Mutating a minibinder against a large polyvalent protein-associated domain

The target was a large polyvalent protein-associated domain-containing protein.

Target sequence: MREKHMEYIVYKRFRGAGIEGEFNLRYGTVVAEIEGFLFASDDRRICAATSENGWEHFRPNTQEGAERQKMLNDLYRWYTKNGCGEDFTDDKWPGQENGYWKNRLRTASTSRLKQIYAEKIGGKACISSQGKERLTDTQTV

Starting minibinder sequence: PPKYRLSKKQKQRLESALENDPERVFDLLDEYWDQGLSEGHPEYIEDILFEAIVKIWKLKEEANQ

Here is the predicted structure of the unmutated complex.
Amino acid sequence: MREKHMEYIVYKRFRGAGIEGEFNLRYGTVVAEIEGFLFASDDRRICAATSENGWEHFRPNTQEGAERQKMLNDLYRWYTKNGCGEDFTDDKWPGQENGYWKNRLRTASTSRLKQIYAEKIGGKACISSQGKERLTDTQTV
Amino acid sequence: PPKYRLSKKQKQRLESALENDPERVFDLLDEYWDQGLSEGHPEYIEDILFEAIVKIWKLKEEANQ
Repeated sequence: MREKHMEYIVYKRFRGAGIEGEFNLRYGTVVAEIEGFLFASDDRRICAATSENGWEHFRPNTQEGAERQKMLNDLYRWYTKNGCGEDFTDDKWPGQENGYWKNRLRTASTSRLKQIYAEKIGGKACISSQGKERLTDTQTV
Repeated sequence: PPKYRLSKKQKQRLESALENDPERVFDLLDEYWDQGLSEGHPEYIEDILFEAIVKIWKLKEEANQ
């Protein structure tokens, strides 16, 4: 049994080259995070958790990690439907490698994601609030 | 040509697995990946994965109590 460590879970199947050889990690596979790197059950080093492969295929296997990914997916859908506007200019995302807006969101801190989430989804547009008939029934009959 | 979409039957199997055995969601997605599912319906797949992961987490926390 391994000592306590941060667990990550395969969120998107990873089939390809890692740091220590080839991997074929199926959906739901749990891996260990030690000092910023992800390790398979055979102790081979896969990738850095913050690498592009790390962000693409692995998420922390915690309640907070699942909730973070739910926020990301909700924001992906929101921006896909509503457009990005001016939210993803370079001055708002310093130091990003590729500039693609999904990658910028994916790399953001959880605190920043919560702020963006509250701003876009928490404040719901009028069209979205139409599904809350209780609110529109603030007392007209 | 690549397949972008889950069939109705595939979605029904995933939703049944989510309700009855959330770890089977992972097995089904691996099966569909092997059949050539590339990334059809990424939002649906991500949502069902998160529901499965959250359910598994609750079971894991209950086992740790």

All structures and binding effects described here were predicted by computation, and none was measured.

The first variant combined D30N, S38I, E46S and F50S. In the binder's second helix, Asp30 formed a salt bridge with target Arg13 and touched Arg26 and Tyr27, while loop residue Ser38 had no steady partner. In the third helix, Glu46 hydrogen-bonded to target Tyr11 and Asn73, and Phe50 lay against Gln69 and Lys70. Predicted affinity fell sharply, and the starting design remained the running best. No reliable bound arrangement emerged, and the loss could not be assigned to any one mutation.

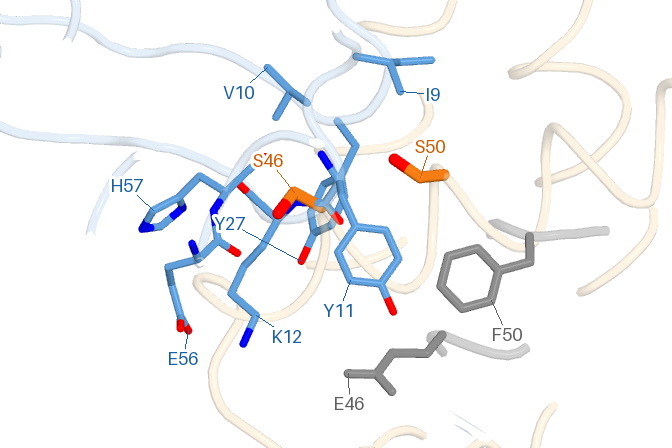
F50S and E46S overlaid on the earlier design's pose near target Tyr11, Lys12 and Tyr27, with old side chains gray, new ones orange and target residues blue. These views use one predicted model apiece and draw its polar contacts as dashes; a bond that most other predictions lack is treated as absent in the text.

L29V shortened a leucine in the binder's second helix that rested on target Tyr27. The mutation was computed to be unfavorable, and the binder's placement became uncertain. Valine may have been too short to reach the ring, and it also suits helices less well than leucine.

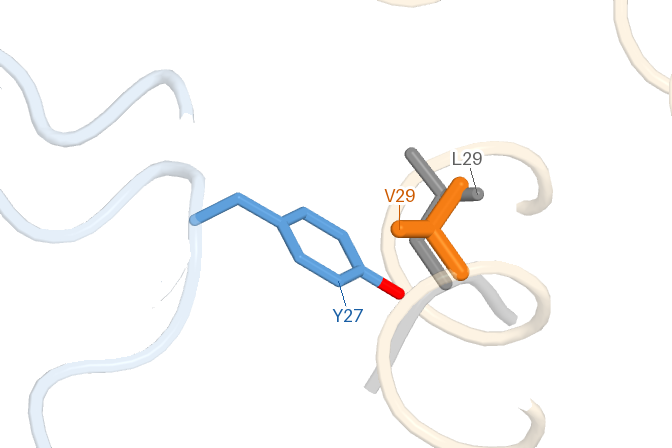
L29V beside target Tyr27.

L29W replaced the same leucine, next to target Tyr27, with a large aromatic residue. It was predicted to weaken binding greatly and gave no dependable pose. With both a smaller and a larger side chain losing ground, the space appeared to fit leucine closely.

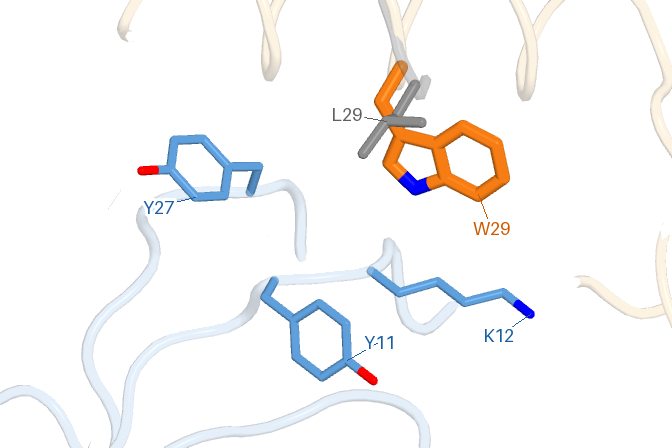
L29W near target Tyr11, Lys12 and Tyr27.

L49Y changed a third-helix leucine that touched target Tyr11 and Tyr27. Predicted affinity rose substantially, making this the running best. Tyr49 kept both contacts, reached target Val10 and hydrogen-bonded to the backbone of Val10 and Gly28. Its ring probably preserved the nonpolar packing while its hydroxyl added a polar anchor. The binder also shifted: its Glu61 gained a hydrogen bond to target Gln63, while its Phe26 left Ile9, and its Glu46 and Trp57 lost hydrogen bonds to Asn73 and the Asn61 backbone, respectively.

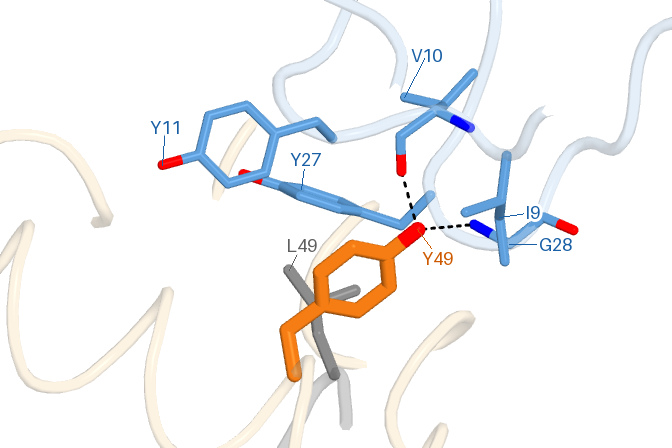
L49Y among target Val10, Tyr11, Tyr27 and Gly28.

With Tyr49 carried forward, D47K reversed a charge in the third helix, where Asp47 paired with target Arg77 and sat near the like-charged Asp74. The swap was predicted to destabilize the complex severely. No trustworthy pose remained, but trading a salt bridge for repulsion from Arg77 plausibly outweighed any attraction to Asp74.

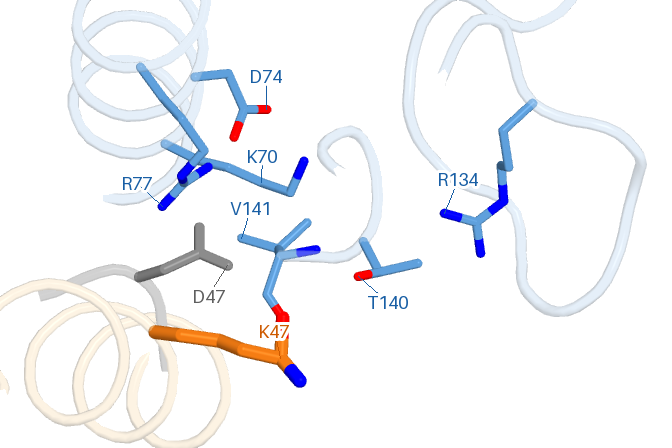
D47K near target Lys70, Asp74 and Arg77.

D30N, on its own, neutralized the binder aspartate that paired with target Arg13. Predicted affinity was essentially unchanged, and the mutation was not kept. Asn30 hydrogen-bonded to Arg13, still lay against Arg26 and Tyr27, and retained the bond to the Tyr27 backbone. Shape and hydrogen bonding seemed to matter more here than charge.

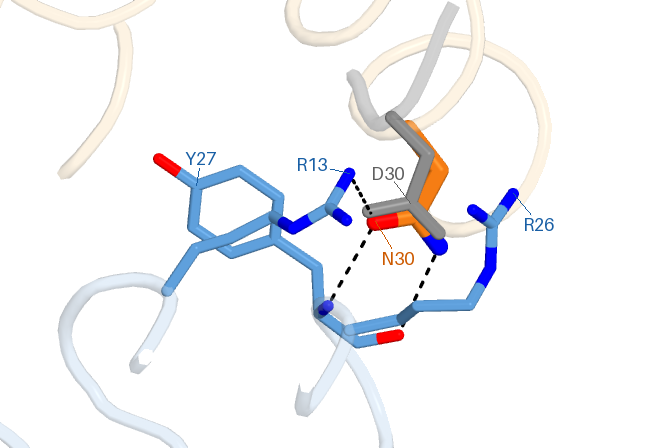
D30N with target Arg13, Arg26 and Tyr27.

The next variant made E43I, E46H, Y49I and V54E along the third helix. Binder Glu43 had grazed target Arg77, Glu46 had hydrogen-bonded to Tyr11, Tyr49 had held the patch around Val10 and Tyr27, and Val54 had rested on Ala66 and Glu67. The set was computed to be highly unfavorable, with no clear bound position. Losing the tyrosine's hydrogen bonds and placing a negative charge beside target Glu67 were possible causes, though neither was isolated.

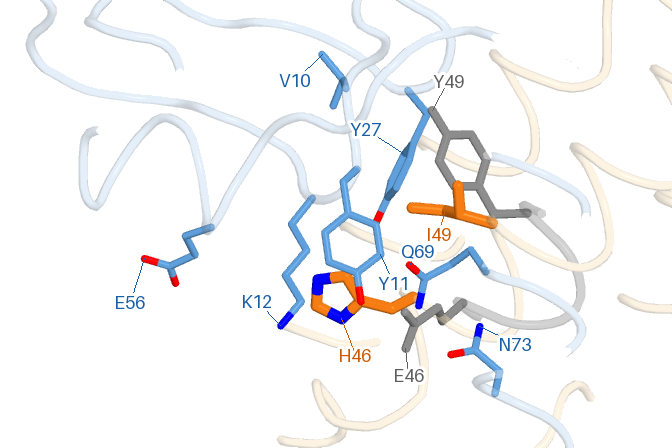
Y49I and E46H overlaid on the earlier design's pose near target Val10, Tyr11, Tyr27 and Asn73.

I45V trimmed a third-helix isoleucine that only brushed target Tyr27. Predicted affinity dropped steeply. Val45 had no lasting target contact, the binder moved, and its Tyr49 and Glu61 lost their hydrogen bonds to target Gly28 and Gln63. So light a contact hardly explained the loss, and Ile45 may instead have helped hold the binder's helices in position.

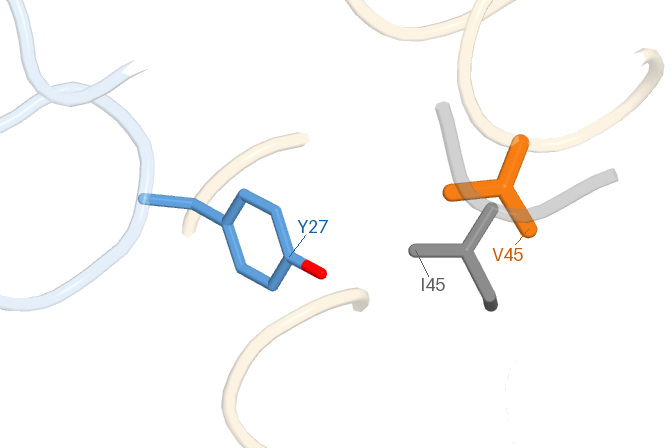
I45V beside target Tyr27.

S38L put a nonpolar side chain on the binder's loop, where serine made no consistent target contact. The computed effect was about neutral, so the running best stood. Leu38 reached target Tyr27, but binder Tyr49 lost its bond to the Gly28 backbone, and the two effects may have cancelled.

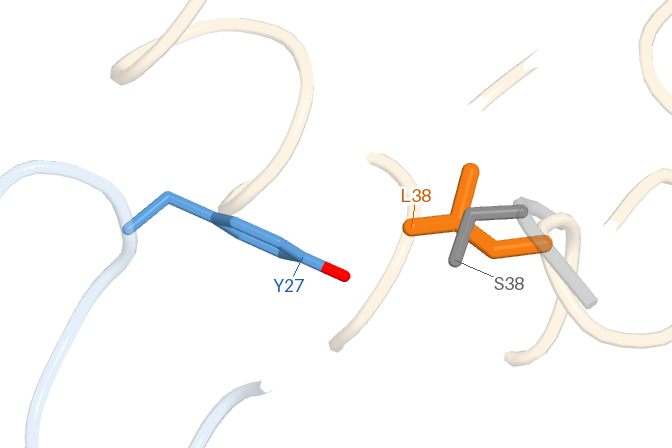
S38L beside target Tyr27.

Y49A removed the binder ring that lay against target Val10, Tyr11 and Tyr27, along with its hydroxyl. Binding was predicted to weaken drastically, and the binder could not be placed reliably. Alanine was probably too small to fill the space between the target's tyrosines.

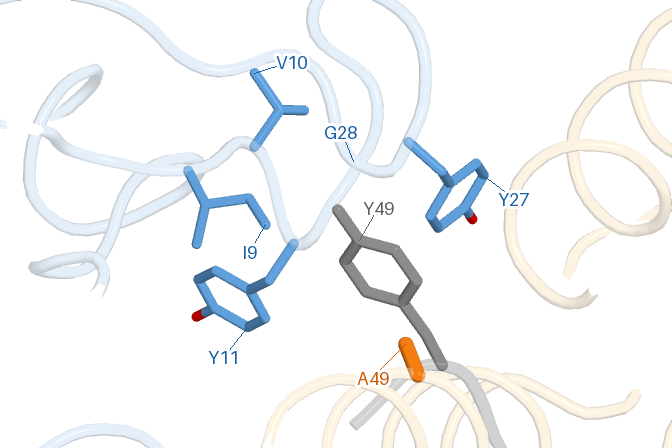
Y49A among target Val10, Tyr11, Tyr27 and Gly28.

I53Y enlarged a third-helix residue that touched target Ile9 and Ala66. It was predicted to destabilize the complex. Tyr53 kept those contacts and added a hydrogen bond to target Asn61, but binder Tyr49 lost its bond to Gly28. That bond had also vanished in the neutral S38L variant, so an awkward fit of the larger ring may have contributed.

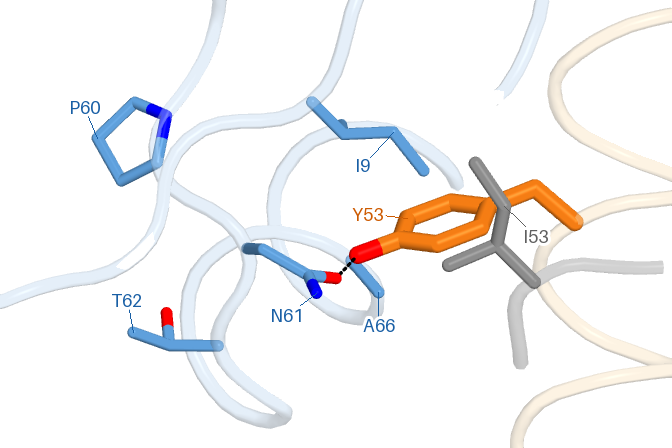
I53Y near target Ile9, Asn61 and Ala66.

Another variant combined D30N, S38L, Y49L and F50S. In the running best, Asp30 paired with target Arg13, Ser38 had no regular partner, Tyr49 bonded to the backbone of Val10 and Gly28, and Phe50 touched Tyr11, Ala66 and Gln69. Predicted affinity rose, and all four mutations passed into the new running best. Asn30 hydrogen-bonded to target Arg13, Leu38 met Tyr27, and the restored Leu49 lay against Tyr11 and Tyr27. Ser50 sat against target Tyr11, Gln69 and Lys70 and hydrogen-bonded to Asn73, while the backbone of binder Glu46 gained bonds to Tyr11 and Asn73.

A smaller residue at position 50 may have let the helix settle closer, although no single mutation could be credited. This design differed from the first variant only in having Leu38 rather than isoleucine and Glu46 rather than serine, which implicated one or both of those positions in that earlier loss.

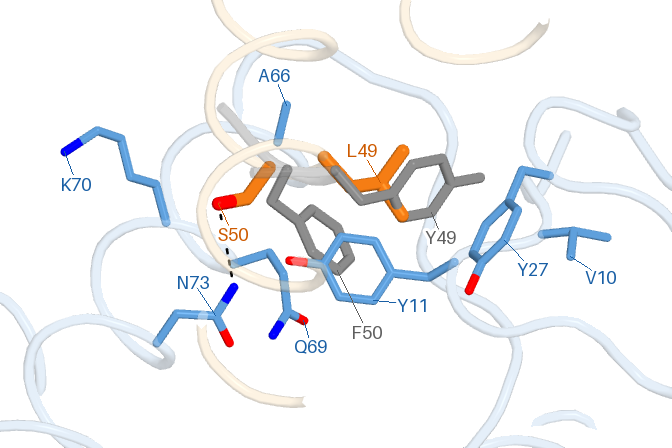
F50S and Y49L near target Tyr11, Tyr27, Gln69, Lys70 and Asn73.

S50E put a longer, charged side chain in place of the binder serine nestled against target Tyr11, Gln69, Lys70 and Asn73. The change was computed to be strongly unfavorable. Glu50 still touched Lys70 and bonded to Asn73, but it left Tyr11 and Gln69, and the backbone hydrogen bonds of binder Glu46 disappeared. Since bulky phenylalanine had been accommodated here, the cost of partly burying a charge was a likelier reason than size alone.

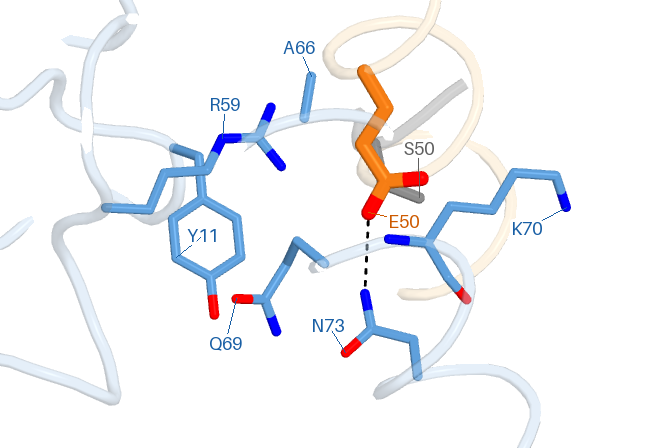
S50E near target Tyr11, Gln69, Lys70 and Asn73.

F26L replaced a second-helix phenylalanine that rested on target Tyr27 and Gly28. It was predicted to strengthen binding, and the variant became the running best. Leu26 only skimmed those residues, binder Glu46 lost its backbone bond to target Tyr11, and binder Ile53 left Ala66. These contacts did not explain the gain.

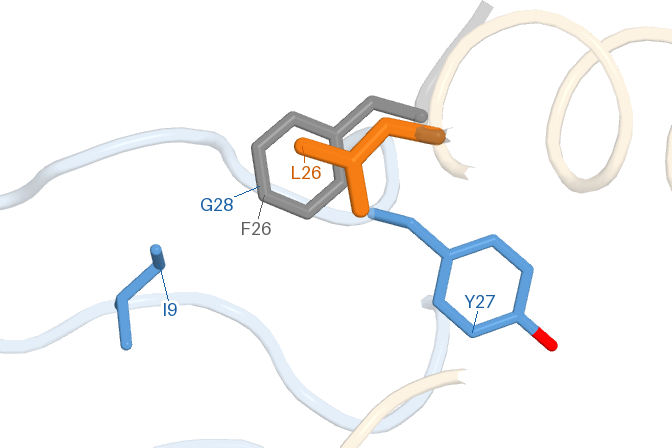
F26L near target Ile9, Tyr27 and Gly28.

E43R reversed the charge of a third-helix glutamate that now had no stable contact with the target. Predicted affinity held about level, and the mutation was not carried forward. Arg43 lay against target Arg77 and Thr80, where added packing may have been offset by bringing positive charges together.

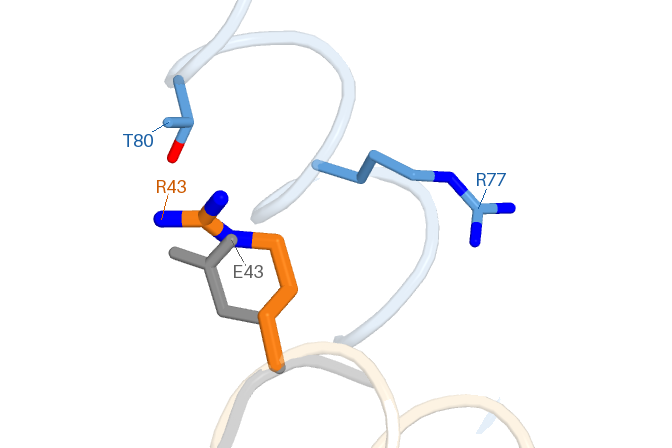
E43R near target Arg77 and Thr80.

W33D, D34E, W57D and E61K altered both contacting helices. Binder Trp33 had lain against target Arg13, Arg15 and Tyr27, and Asp34 had formed salt bridges with Arg13 and Arg26. Binder Trp57 had covered target Asn61, Thr62 and Gln63, and Glu61 had hydrogen-bonded to Gln63. Together the mutations were predicted to destabilize the complex greatly, leaving no credible pose. Exchanging broad aromatic surfaces for small charged groups was a likely cause, though the individual effects were not separated.

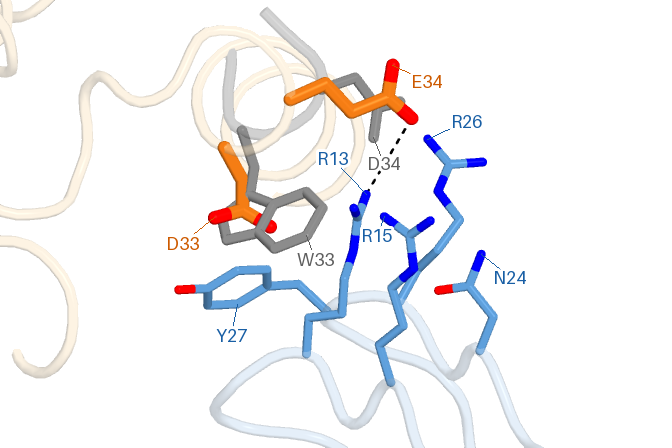
W33D and D34E near target Arg13, Arg15, Arg26 and Tyr27.

W57D alone removed the binder tryptophan that spanned target Asn61 to Gln63 and hydrogen-bonded to the Thr62 backbone. Predicted affinity fell a long way. Asp57 scarcely reached that stretch, binder Ile53 lost target Tyr11, and binder Val54 lost Glu67 and Lys70. A new salt bridge from binder Glu43 to target Arg77 did not compensate. The tryptophan appeared to hold this end of the helix against the target.

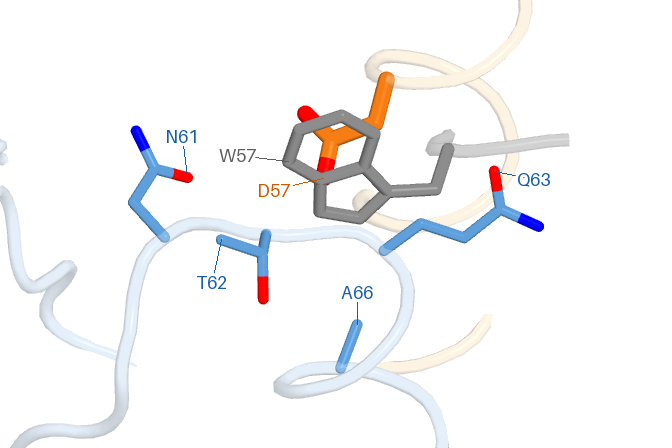
W57D near target Asn61, Thr62 and Gln63.

W33D was also combined with E46S, E51K and V54D. Binder Trp33 had touched target Arg13, Arg15 and Tyr27, the Glu46 backbone had bonded to Asn73, Glu51 had rested on Lys70, and Val54 had met Ala66, Glu67 and Lys70. The combination was computed to be very unfavorable, and its bound arrangement was unresolved. Lost aromatic packing could have contributed, as could placing Lys51 near target Lys70 and Asp54 near target Glu67.

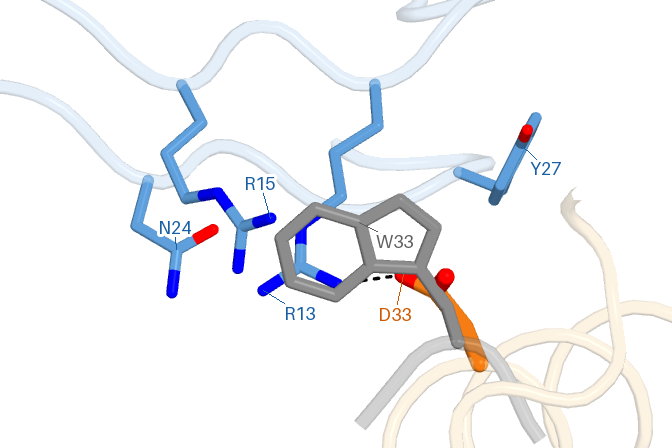
W33D near target Arg13, Arg15, Asn24 and Tyr27.

N30T changed the binder asparagine that hydrogen-bonded to target Arg13 and the Tyr27 backbone while touching Arg26. Binding was predicted to weaken markedly, with no reliable pose to inspect. Threonine branches close to the backbone and probably could not place a polar group where both aspartate and asparagine had.

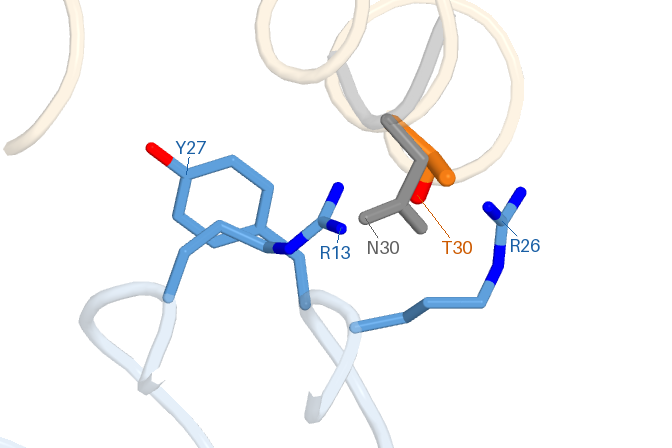
N30T overlaid on the earlier design's pose near target Arg13, Arg26 and Tyr27.

The best design overall was the variant that added F26L. It differed from the start by F26L, D30N, S38L and F50S, had a confidently modelled interface and was predicted to bind much more strongly.

Final minibinder sequence: PPKYRLSKKQKQRLESALENDPERVLDLLNEYWDQGLLEGHPEYIEDILSEAIVKIWKLKEEANQ

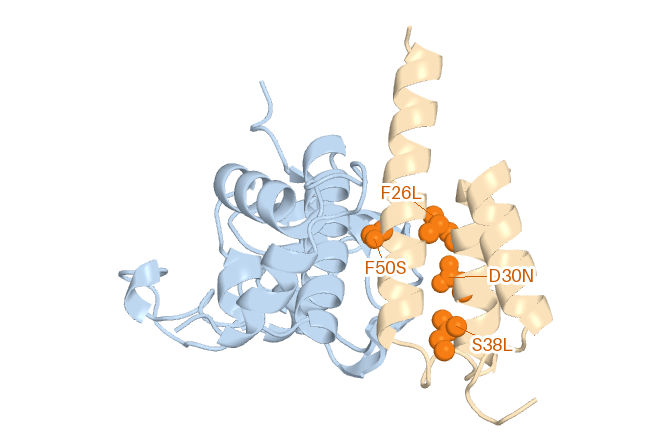
The whole final complex, with the target pale blue, the binder pale orange and the side chains that differ from the start as orange spheres.

The predictions favored a binder that surrounded target Tyr27 with nonpolar side chains, here Leu29, Trp33, Leu38 and Leu49, with Leu49 and Ile53 also meeting target Tyr11. Position 49 called for bulk: tyrosine was much preferred in the starting background, although the best design used leucine. Leucine was also preferred to phenylalanine at position 26, and isoleucine to valine at 45. Facing target Arg13, binder position 30 suited aspartate or asparagine, with Asp34 supplying salt bridges nearby.

Along the binder's third helix, the favored arrangement had acidic Asp47 opposite target Arg77, small polar Ser50 beside Asn73, nonpolar Val54 against Ala66 and Glu67, and broad aromatic Trp57 over Asn61 to Gln63. The predictions argued against resizing Leu29, putting threonine at 30, reversing the charge at 47, stripping 49 to alanine, placing glutamate at 50 or tyrosine at 53, and trading Trp57 for a small acidic residue.